The target was a putative DNA-binding protein of the MmcQ/YjbR family from Actinomadura: MKPETVAQHCLSLPDGTEDFPFGPQPAVYKTGGKIFALLAEDADPPRVSLKLPPDEVEALKAQYPATVLPGYHLNKRHWVTVLLEGDLDDEEILTLIDASHETVIQAIPKTRRPPSAR

The starting binder was a nanobody, numbered sequentially along its chain: QVQLQESGGGLVQPGGSLRLSCAASGDISRLLSMGWYRQSPGKQRELVATIYSRVGKDHVYSVKGRFTISRENAKNAWYLQMNSLKPEDTGVYYCHARLYGSPDSWGQGTQVTVSS

The predicted pose of the binder on its target:
């Protein structure tokens, strides 16, 4: 998967925003003030870090040990790093991005959620 | 809203096989994942396997060397093929779905008993 496709998809999600708090990389994507994706397009291979429920983090690492790695510089209980070149196809990676966005939104009180996520 | 219905549980001897099925009805257009949880006696519910796929694609993944999770799009059906079953695989197996913008959906559970 191309890194630009990841970036475009993150920005297409409800209230998705992009920031670069650490310099040119990684790109940081937020919804409702919370990070749901970090894109390291300059890594080899390029990769995206995503937030998921802890039991899904463990299951995905076990199912895809060469492609889904522990979160880098992130809480490893809630975060994975997904290689954009591996045994997950583009549709699966896009769905994981959606799942990360949903995971983050479900942690926000309903009164603060974006209208499209209520 | 999505309704999930499991089938295929039962009694099997150690070393045997079972295929669990989960049929989804309702609006699956916002489906994020479909997976299987199990709860063994005296233990917390645990995720066995999950598939992250939107629509229109068959998937087959081997899990822990003995189990295979798969999706059959033509039937809106998901399967857990369990081979080389052991007594410790005994428990209630639940189909589970995550949906974008909606609460999770759960099946009612199907009992799997592995006993000699």

Every structure and outcome described here was predicted by computation, and none was measured.

The first round introduced H96F/R98N/L99N into the binder's CDR3. R98 had formed a salt bridge with target E56, rested against target P53, and hydrogen-bonded to the target's T103 and A99 backbone, while H96 and L99 made only marginal contact. The variant ranked far worse than its parent, the starting design, and could not be placed reliably on the target. Losing the arginine's network was the likeliest cause, although no substitution was tested alone.

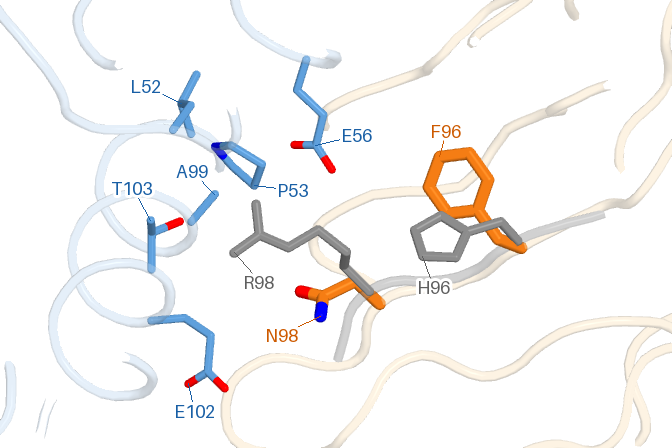
R98N and H96F are overlaid on the parent's pose near target P53, E56 and T103, with old side chains gray, new ones orange and target residues blue. Dashes in these pictures mark polar contacts in a single prediction; the description keeps to bonds found in a majority of the models.

Round two tested S102Y, at a CDR3 serine that only grazed target E102. The substitution was predicted to be neutral and was not retained. The tyrosine merely brushed target E102 and Q106, suggesting a position too peripheral to profit from a ring.

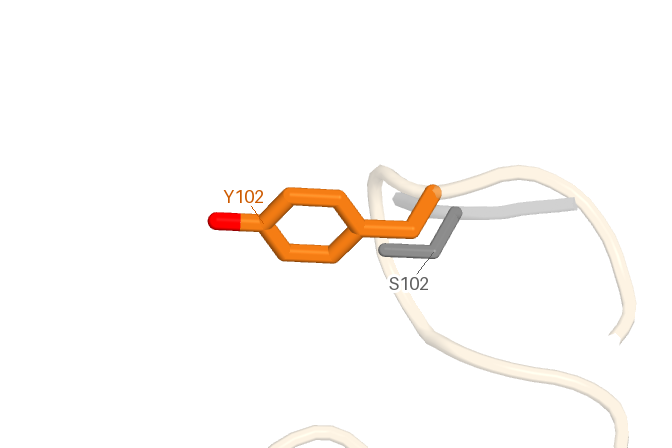
S102Y is shown with no target residue near enough to draw.

Round three combined L32Y/T50S/H59R/R98L. Besides R98, this replaced L32 of CDR1, which lay against target D98, A99 and E102, and T50 and H59 of CDR2, which hydrogen-bonded to target Q63 and E92, respectively. The variant greatly underperformed in silico, and no dependable complex emerged. Leucine could not have reproduced the arginine's salt bridge, though the other changes may have contributed.

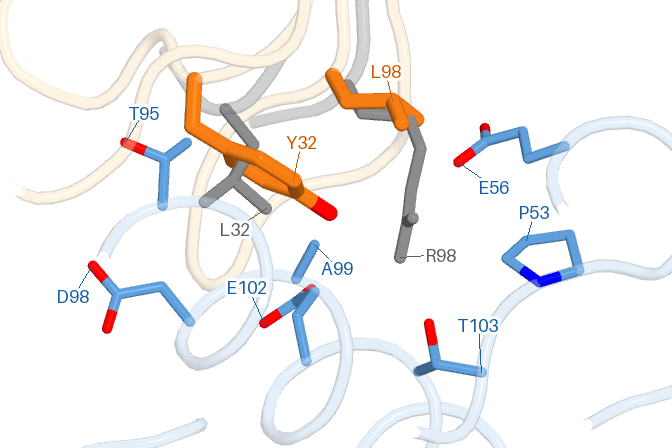
R98L and L32Y are overlaid on the parent's pose beside target E56, D98, A99 and E102.

In round four, T50Q/Y52N/R54N/H96N fell mostly in CDR2. Y52 had hydrogen-bonded to target E56 and covered a helical patch formed by target L60, T95, L96 and A99, while R54 paired with target D98. By the model, this variant was far less likely to bind, and its position on the target was uncertain. Short, neutral asparagines probably replaced neither the nonpolar cover nor the positive charge.

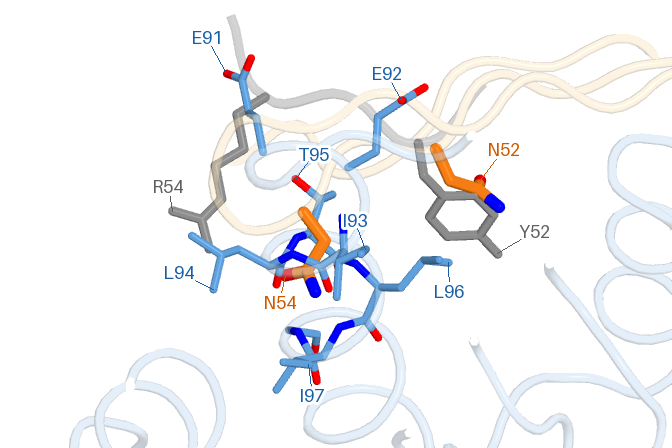
Y52N and R54N are overlaid on the parent's pose along target residues E91 to D98.

Round five brought S53Y/K57R/R98W/Y100L. Along with the well-connected R98 and the peripheral S53, it replaced K57, salt-bridged to target D89, and Y100, which hydrogen-bonded to target H101 and lay against target E102. The set was predicted to be strongly deleterious. R57 kept its salt bridge and W98 found new packing against target I108 and R112, but the polar bonds at binder positions 98 and 100 vanished, as did the bond from framework Y37 to target D55. The added packing apparently could not compensate.

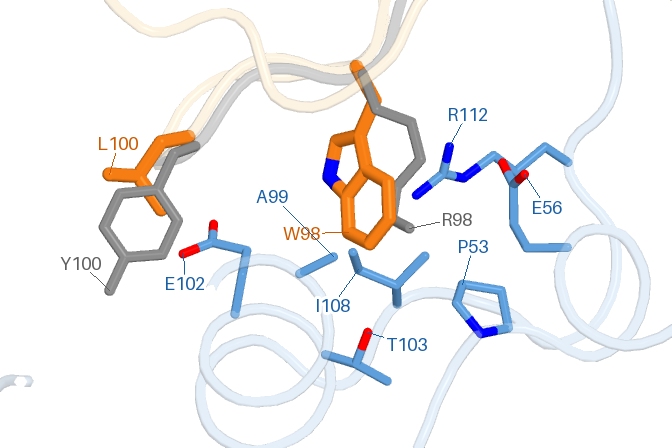
R98W and Y100L are shown with target P53, E56, E102, I108 and R112.

Round six altered consecutive CDR3 residues with Y100H/G101P/S102T. Y100 had engaged target H101, the backbone of G101 had hydrogen-bonded to target E102, and S102 sat at the fringe. The variant ranked worse. H100 bonded to target E102 instead of H101, P101 lost the backbone bond, and T102 stayed marginal. Proline, which restricts the backbone and lacks an amide hydrogen, was a plausible but unproven culprit.

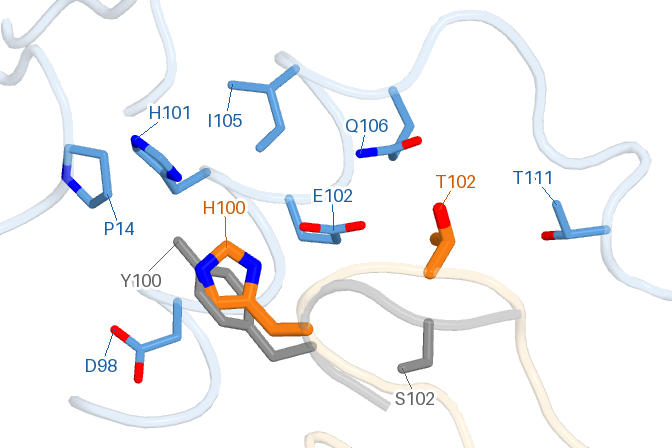
Y100H and S102T are shown near target H101, E102 and Q106.

Round seven applied L32H/Y52W/S102K, replacing the fringe serine and two side chains that both leaned on target A99. The variant underperformed by a wide margin in silico and yielded no trustworthy pose. Histidine may have been too polar or tryptophan too bulky, but there were no contacts from which to judge.

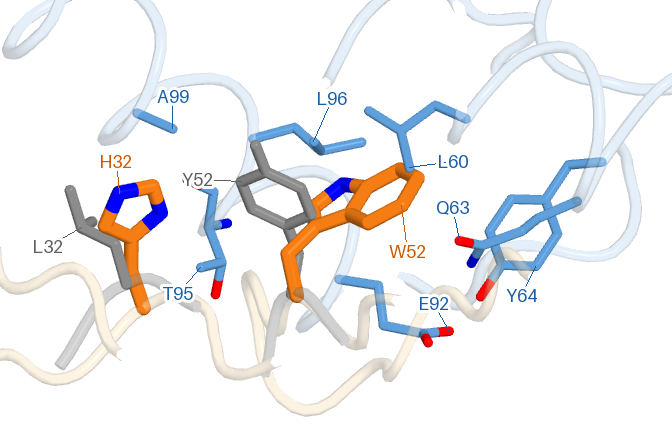
Y52W and L32H are overlaid on the parent's pose near target L60, T95, L96 and A99.

Round eight examined K57N alone, removing the CDR2 lysine that paired with target D89. The variant ranked about level with the parent and was not adopted. N57 made no persistent contact, while Y100 gained packing against target D98. The salt bridge therefore seemed dispensable in this pose, as is common for ion pairs exposed to water.

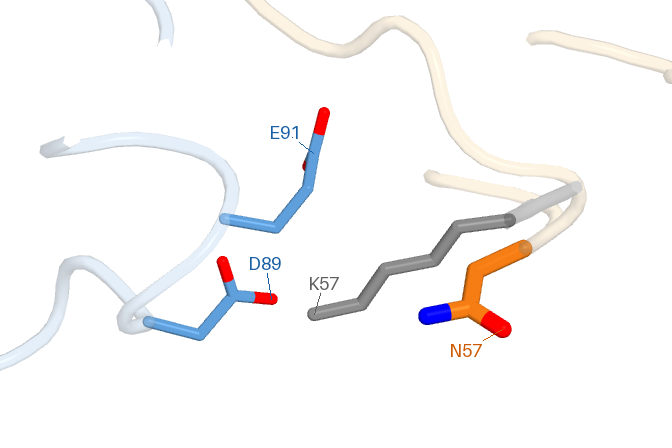
K57N is shown beside target D89 and E91.

Round nine tested Y52P/H59S/L99I. Y52 had covered the patch around target L96, H59 had bonded to target E92, and L99 had scarcely reached target E102. The combination was predicted to be severely deleterious, and no reliable placement was found. Proline may have both uncovered the patch and distorted CDR2.

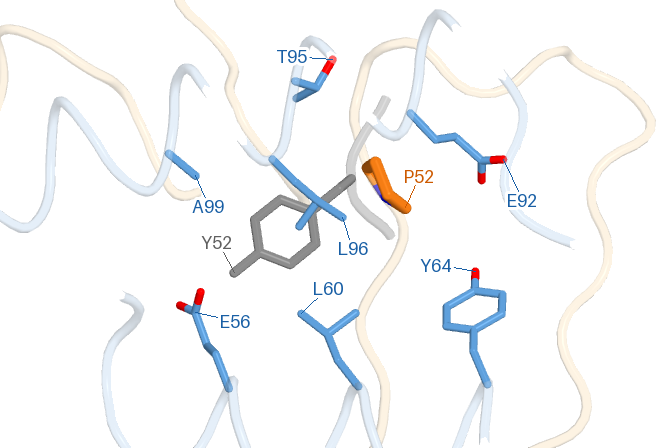
Y52P is overlaid on the parent's pose among target E56, L60, T95 and L96.

In round ten, G101N added a side chain to the CDR3 residue whose backbone bonded to target E102. By the model, binding was about equally likely, so the starting design remained the parent. N101 preserved the bond, suggesting that the backbone mattered here more than glycine itself.

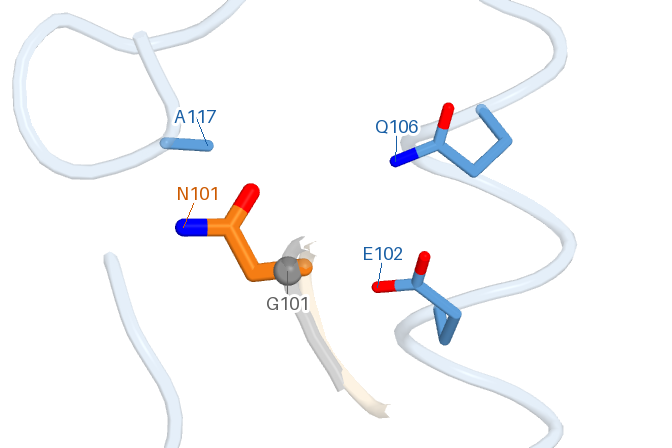
G101N is shown with target E102, Q106 and A117.

Round eleven tried T50H, at a CDR2 threonine linked to target Q63 by a backbone hydrogen bond. The variant outperformed the starting design in silico and became the parent. H50 kept that bond and packed against target E56, as Y52 and R98 now also did, and Y52 reached target L52. Closer enclosure of the glutamate probably outweighed the contacts lost by framework L47 and V63.

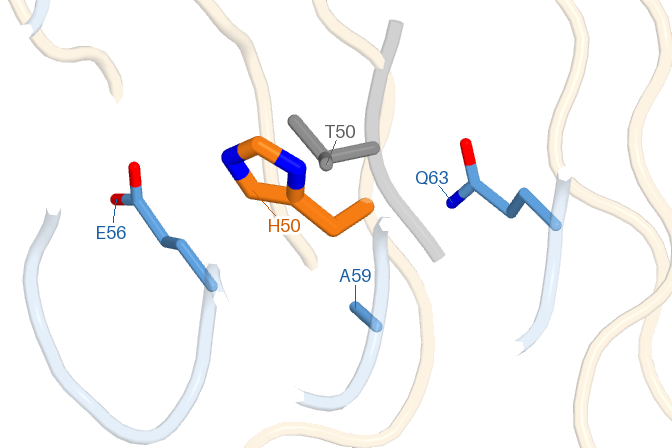
T50H is shown beside target E56, A59 and Q63.

Round twelve added L32I/S53D/R54A/S102V. In this parent, L32 still rested on target D98, A99 and E102, whereas S53 and R54 only skimmed target T95 and S102 remained peripheral. The variant ranked far worse. I32 lost contact with target D98, and none of the other new residues gained a firm hold. Adding a carboxylate while removing an arginine may also have been costly against so acidic a surface.

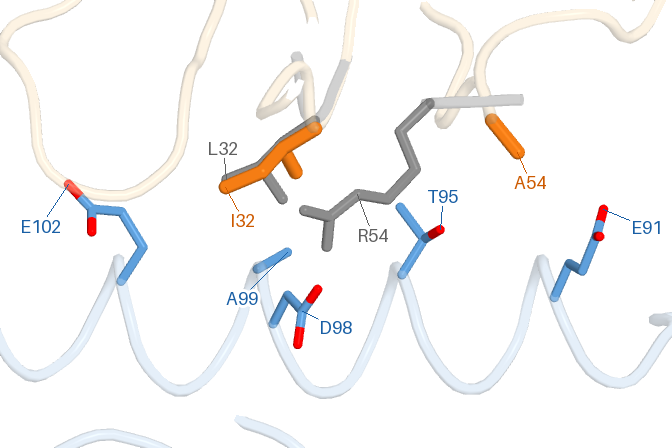
L32I and R54A are shown with target E91, T95, D98, A99 and E102.

Round thirteen made L32F/L99K/Y100F. L32 and Y100 had both contacted target D98 and E102, Y100 also bonded to target H101, and L99 was hardly engaged. The model made this variant much less likely to bind. F32 traded target E102 for T95, F100 lost target H101, and K99 stayed marginal. Binder H50, Y52 and R98 also lost contacts, suggesting a wider disturbance, perhaps from the larger ring at position 32.

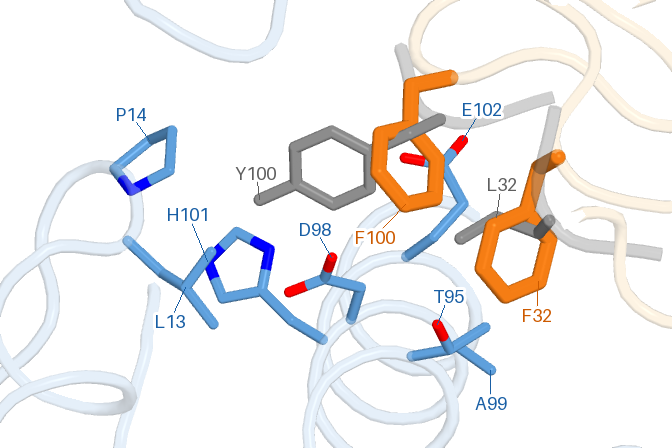
Y100F and L32F are shown near target T95, D98, H101 and E102.

Round fourteen tested G101S, again at the glycine bonded through its backbone to target E102. It was predicted to be neutral and was not carried forward. The bond survived, and framework Y37 gained packing against target D55. Like asparagine, serine appeared compatible with the loop while adding little.

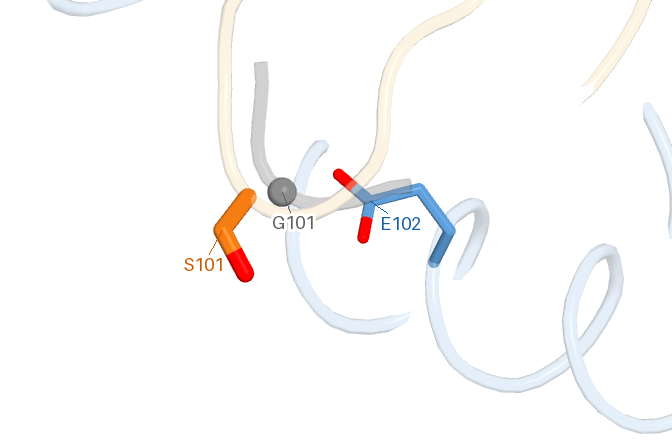
G101S is shown next to target E102.

Round fifteen combined H50T/Y52L/Y100F, restoring the original threonine and removing two tyrosines. H50 had packed against target E56, while Y52 and Y100 hydrogen-bonded to target E56 and H101, respectively. The variant ranked better and became the parent. In a shifted pose, T50 made only light contact, L52 lay against target L60, E92 and L96, and F100 nestled among target L13, P14, D98 and H101. Binder S102 also gained a backbone hydrogen bond to target Q106. Better nonpolar fit may have repaid the lost bonds, though no single substitution could be credited, and Y100F had fared very differently in other company.

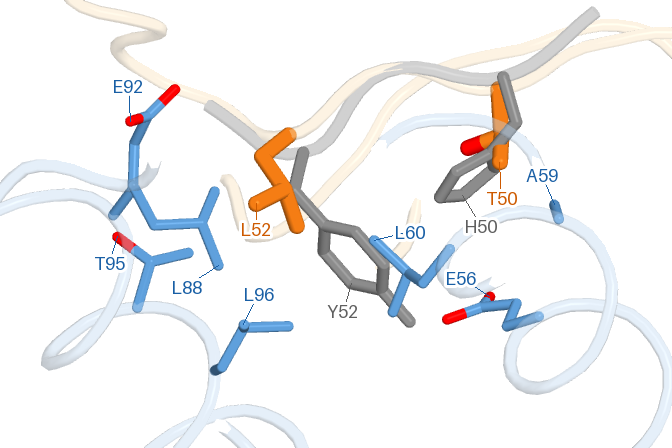
Y52L and H50T are shown with target E56, A59, L60, E92 and L96.

Round sixteen introduced S33N/V55S/G56R/L99F. S33 of CDR1 and L99 had only grazed target E56 and E102, respectively, and V55 and G56 of CDR2 had no lasting contact. The set was predicted to be beneficial and was kept. The pose shifted again, with N33 hydrogen-bonding to target E56 and S55 to target E92, while R56 and F99 remained marginal. Binder L52 exchanged target L60 for T95, and framework L47 regained target E56 and A59. The new donors to target carboxylates offered the simplest explanation, although neither was tested alone.

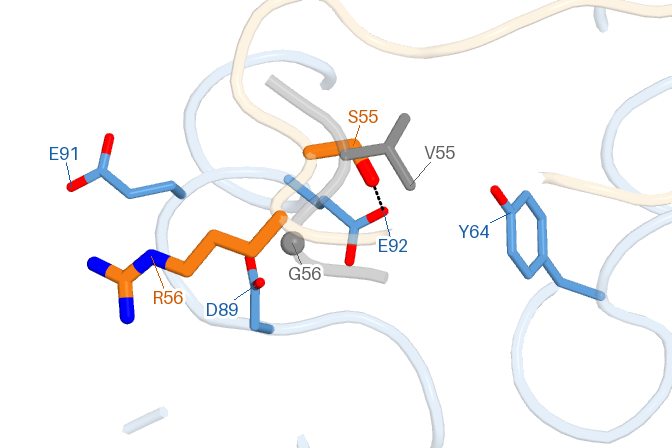
V55S and G56R are shown near target Y64, D89, E91 and E92.

This design was the best overall, carrying S33N/Y52L/V55S/G56R/L99F/Y100F and ranking far better in silico than the start: QVQLQESGGGLVQPGGSLRLSCAASGDISRLLNMGWYRQSPGKQRELVATILSRSRKDHVYSVKGRFTISRENAKNAWYLQMNSLKPEDTGVYYCHARFFGSPDSWGQGTQVTVSS

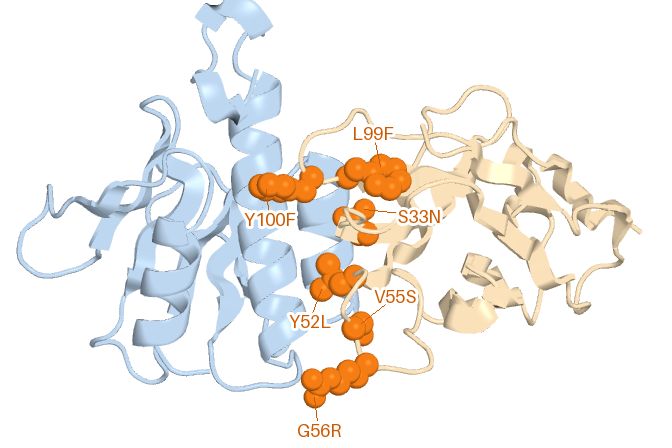
The whole final complex is shown with the target pale blue, the binder pale orange and the side chains that differ from the start as orange spheres.

Overall, the predictions favored a binder that met this acidic, largely helical surface with positive charges and hydrogen-bond donors set around well-fitted nonpolar side chains. In the best design, R98 and N33 engaged target E56, S55 and K57 engaged target E92, R54 paired with target E91 and D98, and framework Y37 bonded to target D55. Leucines at binder positions 32, 47 and 52 lay along the helices, and phenylalanine at 100 reached the target's L13 and P14. Binder position 101 accepted glycine, serine or asparagine, each of which preserved its backbone bond.

The predictions disfavored every variant that replaced binder R98 or L32, and those with asparagine, tryptophan or proline at 52, proline at 101, or a more acidic CDR2. Because all of these changes came in combinations, they marked risks to avoid rather than individually established causes.